User: The target is glutamine--fructose-6-phosphate aminotransferase (GlmS) from Sulfurisphaera tokodaii.

Target sequence: VIEEIKNAERVIVIGAGTSYHAGLYFSIELNRLGINSLPVIASEYYNVRSKKGDLVFAISQSGETIDVLQGIRMMRNSGAKIISLTNVIESAIARESDYKIYMRAGPEIGVAATKTFTTQLASILFILSVLKKENLKKMEK

Starting antibody Fv, each chain numbered sequentially: VH: QLQLQESGPGLVKPSETLTLTCTVSGGSISSRSYYWVWIRQPPGKGLEWIGHIYYSGRTYYNPSLKSRVTVSVDTSKNQFSLKLNSVAATDTALYYCARTFYGDLGSAFDIWGQGTLVTVSS VL: QSALTQPASVSGSPGQSITISCTGTSSDVGSYNLVSWYQQHPGKAPELMIYKVSNRPSGVSDRFSGSKSGNTASLTISGLQAEDEADYYCSSYTDSYTWVFGGGTKLTVL

Backbone model:
């Protein structure tokens, strides 16, 4: 997954509601690391033209967010690869993704979007920490 | 507390256009967490999803009705509307507006209007 | 013409459990965890009882539960009460980016 992010021509980060805000943060930090990234509100996915070389990072706790699913289908049909960040094994979004990151095993039982956002952010921070370490190694050379 | 209320004519002649309006009260139609929906129910029959719209104007339609249906939103009036062209007797139904929540918690029609009966007759 | 198949009617006595089936295809119920159930009393609008296959909205009795296996979703009502007498509809998201409903089931409480 880290190598796919590093090698992508552009990282499109798609989510709805609080997942969009987690994705916006991720996209901002990716750009700060020199990785070209575009945050996308899932309901506006049709405004994004994707192509081969794009990597789509899809954020959906349930794995059933309709606009995210529609967005990744359109972008995959245009040649993009899909990474999903979800909490549900074998959800629709996970099944249609090339790479899958699970926030935790099992179904979502919680009621508060705040708990879901915290888990998404923790996963994003971990990915960013690995990317930052890779950048530091390059600078040493 | 958010409420939905349908309004429009109760009688429409065949081949004419049906126009219905749904007024949203107790909340904003401009929410990014919801879609606004039209569903109908012919007398004594089941429910049929017609289509939905979110506040920016993007729409999704039942393929069987897509050639005849338009759904629109007016955020300044906190309303959304259904236009169904070239109606026939088979379009006689109770018409509901509804709200679809969506996002990480799934999606379903969680708030419904009371429904308005539309009869297509000469 | 409904896309999802439900029995036309079911009946049960007070205190019993009943189950209403909703059978779709691999292109709807089988592929998405976006099955919901609605209760409709005569002359009233439908009310959401179950979403995301098995979740209850706030205010819905824990006597109502949902599940799915393969292409079939199920609504179970335990401890049947007179006020449960109503029409019940399932709904699912589809591969065609649409929503479909079952034909409805009339529940009679004996």

Model: All structures and binding outcomes here are predictions, untested by experiment.

User: The first trial changes heavy His52 to Tyr, light Asp95 to Ser and light Ser96 to Asp. Only Asp95 has a steady contact, a salt bridge to target Arg73. What happens?

Model: This is predicted to bind far better and becomes the working design. Heavy Tyr52 grazes target Gln70, light Ser95 grazes target Arg73, and light Asp96 has no steady partner. Elsewhere, heavy Arg32 and Tyr54 gain hydrogen bonds to target Ser43 and Glu44, while the third heavy loop loses some contacts. The interface may resettle, but no single edit can take the credit.

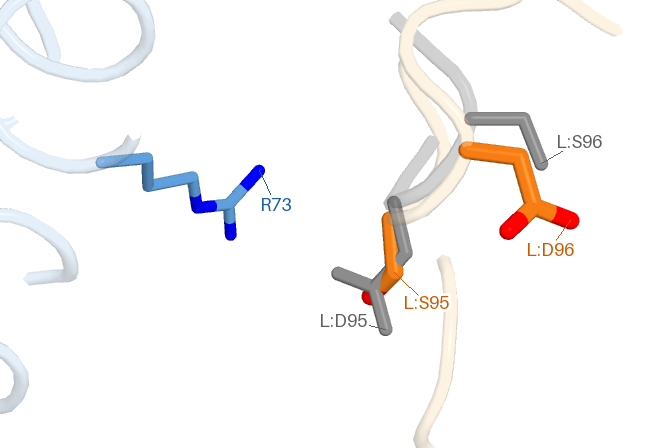
Light Asp95 to Ser and Ser96 to Asp near target Arg73, with old side chains gray, new ones orange and target residues blue. Each close-up shows one of several predicted models, with close polar atoms joined by dashes; a bond that most other predictions lack is treated as absent in the text.

User: What about heavy Tyr52 to Asn, Phe101 to Asp and Leu105 to Ser? Only Tyr52 reaches the target, faintly, at Gln70.

Model: It ranks about the same, so the working design stays. None of the new residues makes steady contact, which may explain why, although heavy Tyr60 loses its hydrogen bond to target Tyr46.

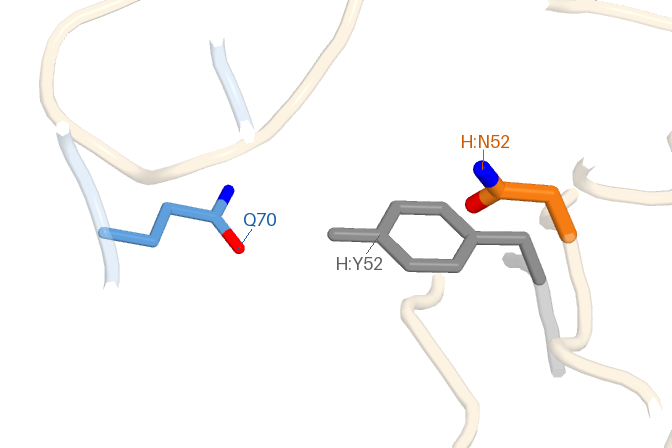
Heavy Tyr52 to Asn beside target Gln70.

User: Suppose heavy Tyr52, by target Gln70, goes to Ser instead, again with heavy Phe101 to Asp and Leu105 to Ser?

Model: The predicted effect is slightly negative. All three lack steady contacts, and heavy Tyr60 switches from target Tyr46 to Gln70. The contacts don't clearly explain the dip.

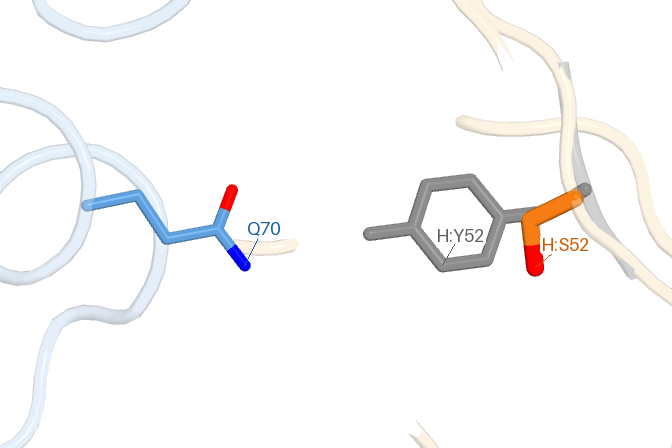
Heavy Tyr52 to Ser beside target Gln70.

User: Next come heavy Arg32 to Tyr and light Asn33 to Arg, Leu34 to Asn and Tyr93 to Asn. Arg32 touches target Ile41, Ser43 and Glu44; the light residues cover target Glu64, Ile66 and Gln70.

Model: This ranks far lower, with no reliable pose. Replacing leucine and tyrosine with small polar residues may uncover hydrophobic target Ile66, though the edits cannot be separated.

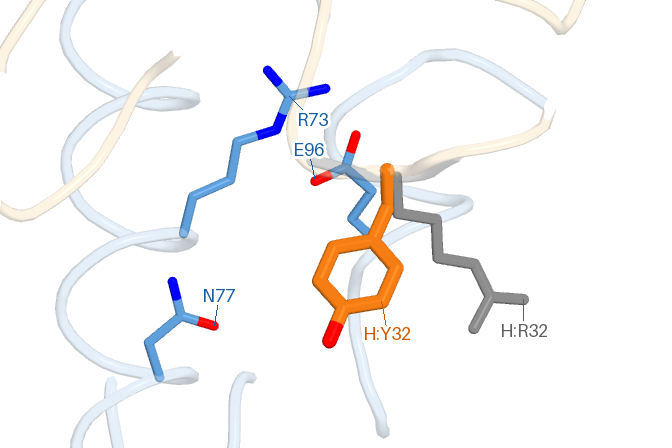
Heavy Arg32 to Tyr, with the old binder overlaid on the new pose, and target Arg73, Asn77 and Glu96.

User: And heavy Tyr52 to His, by target Gln70, with Phe101 to Asp and Leu105 to Ser at those noncontacting heavy positions?

Model: Predicted binding is essentially unchanged, and the edits are not kept. As with asparagine, none engages the target and heavy Tyr60 releases target Tyr46, apparently at little cost.

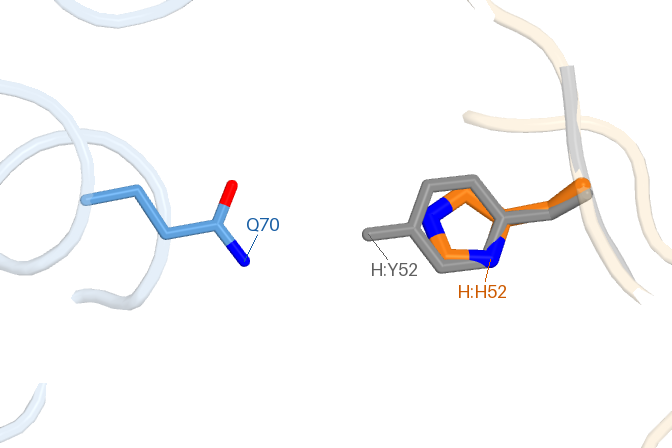
Heavy Tyr52 to His beside target Gln70.

User: How about heavy Arg32 to Val, Tyr60 to Trp and Ser107 to Tyr, plus light Asn33 to Ala? On the target, Arg32 contacts Ile41, Ser43 and Glu44, Tyr60 bonds to Tyr45 and Tyr46, Ser107 skims Ile66, and Asn33 holds Glu64.

Model: The combination is computed to be strongly unfavorable, leaving no trustworthy pose. Lost polar contacts or crowding by the larger rings could be responsible.

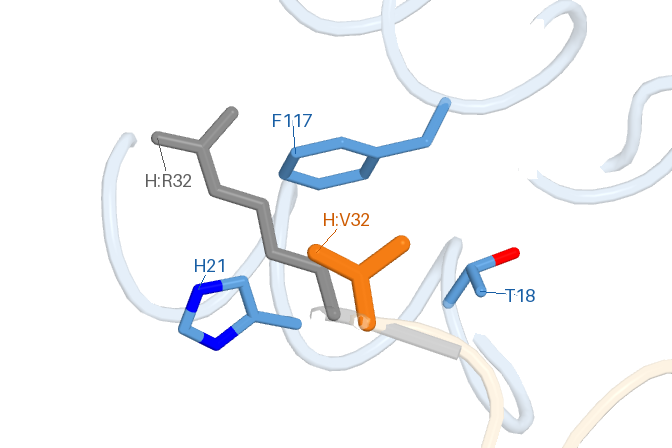
Heavy Arg32 to Val, with the old binder overlaid on the new pose, and target Thr18, His21 and Phe117.

User: What if light Ser31 to Tyr joins heavy Tyr52 to His, Phe101 to Asp and Leu105 to Ser? Ser31 has a backbone hydrogen bond to target Arg95, and Tyr52 brushes target Gln70.

Model: It ranks higher, and all four edits enter the working design. Light Tyr31 keeps the backbone bond, lies against target Arg95 and hydrogen-bonds to Glu96. Light Tyr97 also shifts from target Arg73 to Ile66 and Asp67. The heavy edits alone are neutral, so the gain points to Tyr31, whose ring and hydroxyl probably reach where serine cannot.

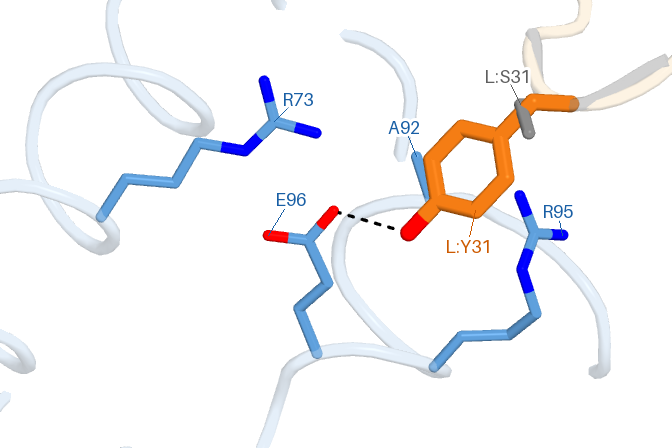
Light Ser31 to Tyr among target Arg73, Ala92, Arg95 and Glu96.

User: Now pair heavy Arg32 to Tyr with light Tyr31 to Ser. Arg32 currently touches target Ile41 and Ser43, and Tyr31 holds target Arg95 and Glu96.

Model: The ranking holds level, and the working design stands. Light Ser31 retains only the backbone bond, while heavy Tyr32 rests against target Ile41 and Glu44 and nearby heavy serines gain hydrogen bonds. Those gains may offset the loss.

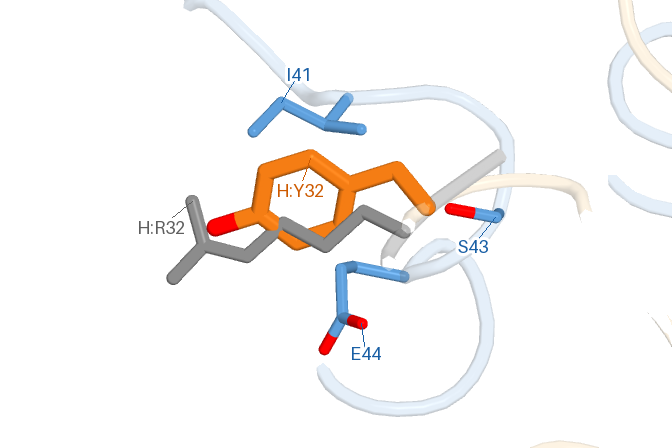
Heavy Arg32 to Tyr near target Ile41, Ser43 and Glu44.

User: What of heavy Arg32 to Tyr, Ser56 to Arg, Tyr60 to Asn and Asp104 to Glu? On the target, Arg32 meets Ile41 and Ser43, Ser56 nothing steadily, Tyr60 skims Tyr45 and Tyr46, and Asp104 bonds to Ser19 and Thr65.

Model: The predicted effect is neutral, so nothing carries forward. Heavy Tyr32 adds packing against target Glu44, which also forms a salt bridge with heavy Arg56. Heavy Glu104 keeps aspartate's bonds and reaches target Ser60 and Gln61, while heavy Asn60 has no partner. Extra contacts need not improve a prediction.

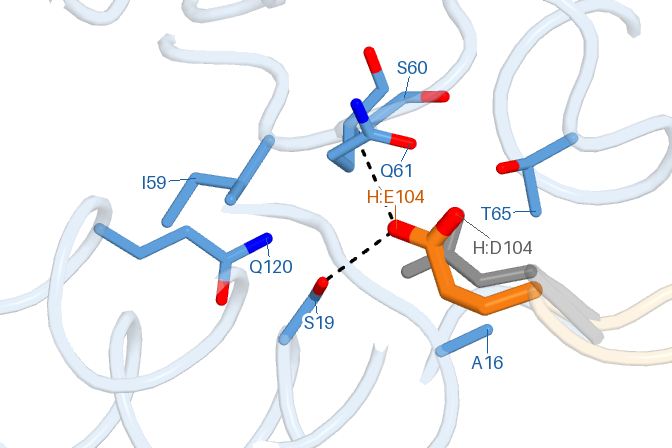
Heavy Asp104 to Glu near target Ser19, Ser60, Gln61 and Thr65.

User: And heavy Asp104 to Glu with light Tyr31 to Ser? Asp104 bonds to target Ser19 and Thr65, Tyr31 to target Arg95 and Glu96.

Model: This probably ranks lower. Heavy Glu104 trades target Ser19 for Ser60, Gln61 and Ser62. Light Ser31 lacks the ring packing and the bond to target Glu96, plausibly the main cost.

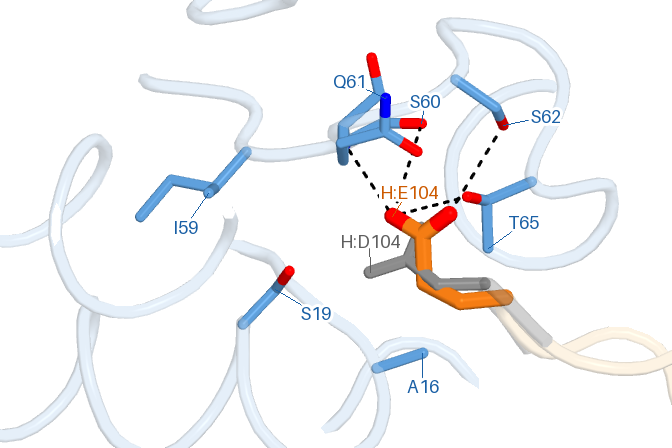
Heavy Asp104 to Glu near target Ser19, Ser60, Ser62 and Thr65.

User: Another trial combines heavy Ser33 to Asn and Thr100 to His with light Tyr31 to Ser. Only Tyr31 has steady partners, target Arg95 and Glu96.

Model: It is predicted to bind far worse. Heavy Asn33 finds no partner, heavy His100 grazes target Ile66, and light Ser31 keeps just its backbone bond. Losing tyrosine likely contributes, but the contacts don't explain so large a drop.

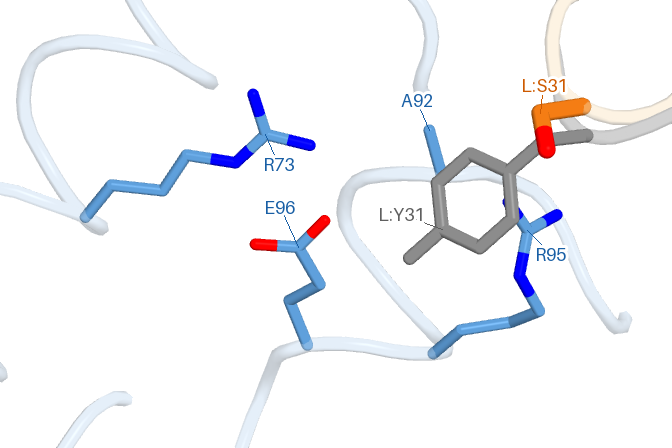
Light Tyr31 to Ser among target Arg73, Ala92, Arg95 and Glu96.

User: What about heavy Arg32 to Tyr, Ser33 to Thr and Ser107 to Val, with light Ser95 to Gly? On the target, Arg32 touches Ile41 and Ser43, Ser33 nothing steadily, Ser107 Ile66, and Ser95, faintly, Arg73.

Model: The set is computed to be favorable and joins the working design. Heavy Tyr32 keeps arginine's contacts and adds target Glu44. Heavy Thr33 brushes target Gly17, heavy Val107 leaves target Ile66, and light Gly95 skims target Gln70 and Arg73. The ring's broader packing may help, but no variant isolates it.

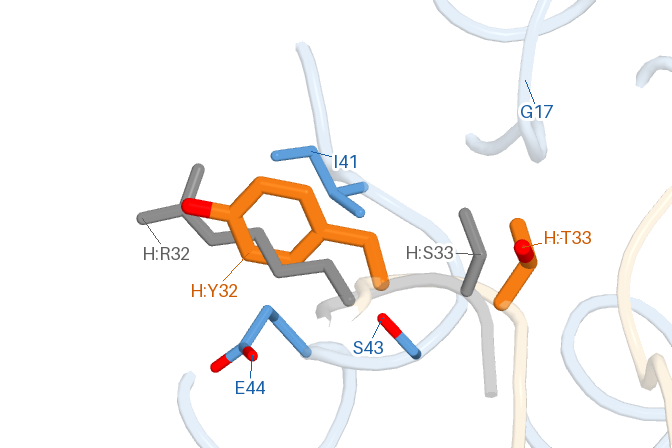
Heavy Arg32 to Tyr and Ser33 to Thr near target Gly17, Ile41, Ser43 and Glu44.

User: Next are light Tyr31 to Met and Tyr97 to Val. Tyr31 holds target Arg95 and Glu96; Tyr97 lies against target Ile66 and Gln70 and bonds to Asp67.

Model: The predicted effect is strongly negative, and no dependable pose emerges. Neither replacement offers a ring or hydroxyl, so both packing and hydrogen bonding probably suffer.

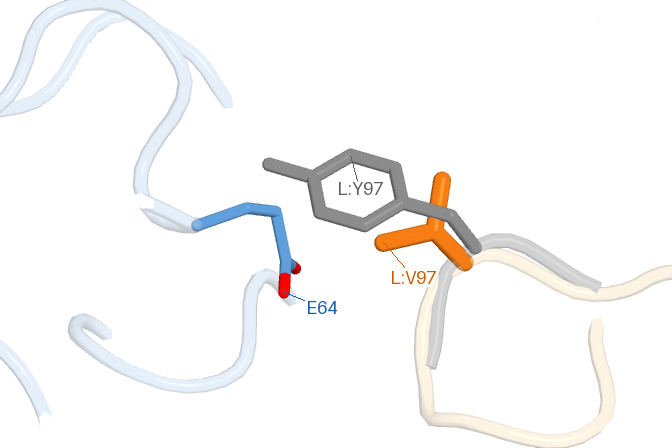
Light Tyr97 to Val, with the old binder overlaid on the new pose, and target Glu64.

User: How do heavy Tyr54 to Lys and Tyr60 to Ile fare? Tyr54 packs and hydrogen-bonds with target Ser43 and Glu44, and Tyr60 bonds to target Tyr46.

Model: The pair ranks lower. Heavy Lys54 only grazes target Ser43, heavy Ile60 has no steady contact, and heavy Tyr35 loses target Asp67. Lysine forms no salt bridge with target Glu44, suggesting that charge cannot replace the ring's fit.

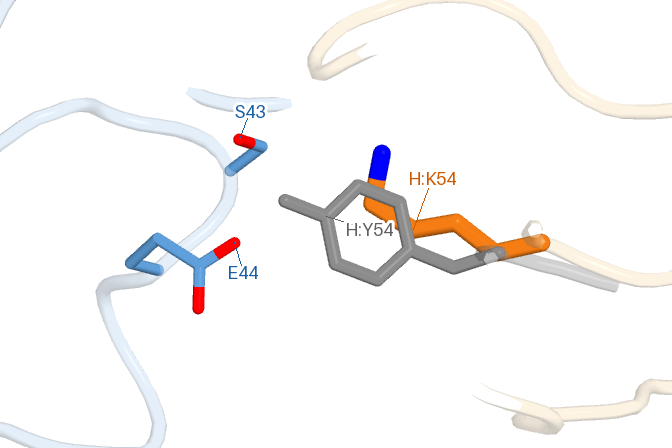
Heavy Tyr54 to Lys near target Ser43 and Glu44.

User: Which design is best overall?

Model: The working design from the twelfth trial, predicted to bind far better than the start. It carries heavy Tyr32, Thr33, Asp101, Ser105 and Val107, and light Tyr31, Gly95 and Asp96.

Final sequence: VH: QLQLQESGPGLVKPSETLTLTCTVSGGSISSYTYYWVWIRQPPGKGLEWIGHIYYSGRTYYNPSLKSRVTVSVDTSKNQFSLKLNSVAATDTALYYCARTDYGDSGVAFDIWGQGTLVTVSS VL: QSALTQPASVSGSPGQSITISCTGTSSDVGYYNLVSWYQQHPGKAPELMIYKVSNRPSGVSDRFSGSKSGNTASLTISGLQAEDEADYYCSSYTGDYTWVFGGGTKLTVL

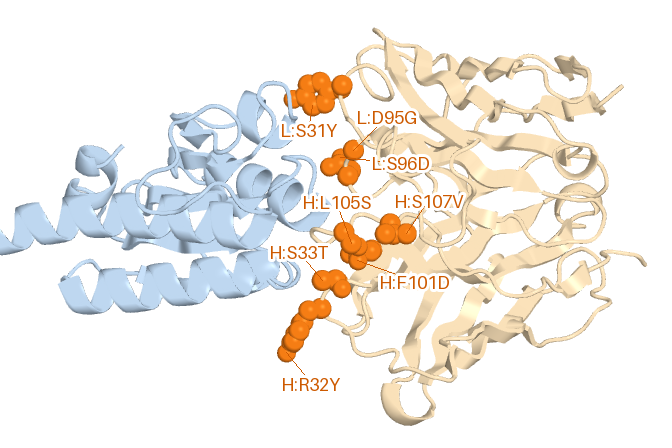
The final complex, target pale blue and binder pale orange, with side chains that differ from the start as orange spheres.

User: What does this target want from a binder?

Model: The predictions favor tyrosines that both pack and hydrogen-bond. The clearest case is light Tyr31 at target Arg95 and Glu96. Grouped edits also support heavy Tyr32 and Tyr54 around target Ser43 and Glu44, and light Tyr97 at target Ile66 and Asp67.

In the modelled interface, light Leu34, Tyr93 and Trp99 and heavy Tyr102 give target Ile66 hydrophobic cover, and light Tyr32 meets target Arg73. Polar links join light Asn33 to target Glu64, heavy Tyr35 to target Asp67, and heavy Asp104 to target Ser19 and Thr65, where glutamate shows no advantage.

Heavy positions 52, 101 and 105 appear fairly tolerant. The predictions generally disfavor swapping well-packed tyrosines for smaller or flexible side chains, or stripping several contacts around target Glu64 and Ile66 at once.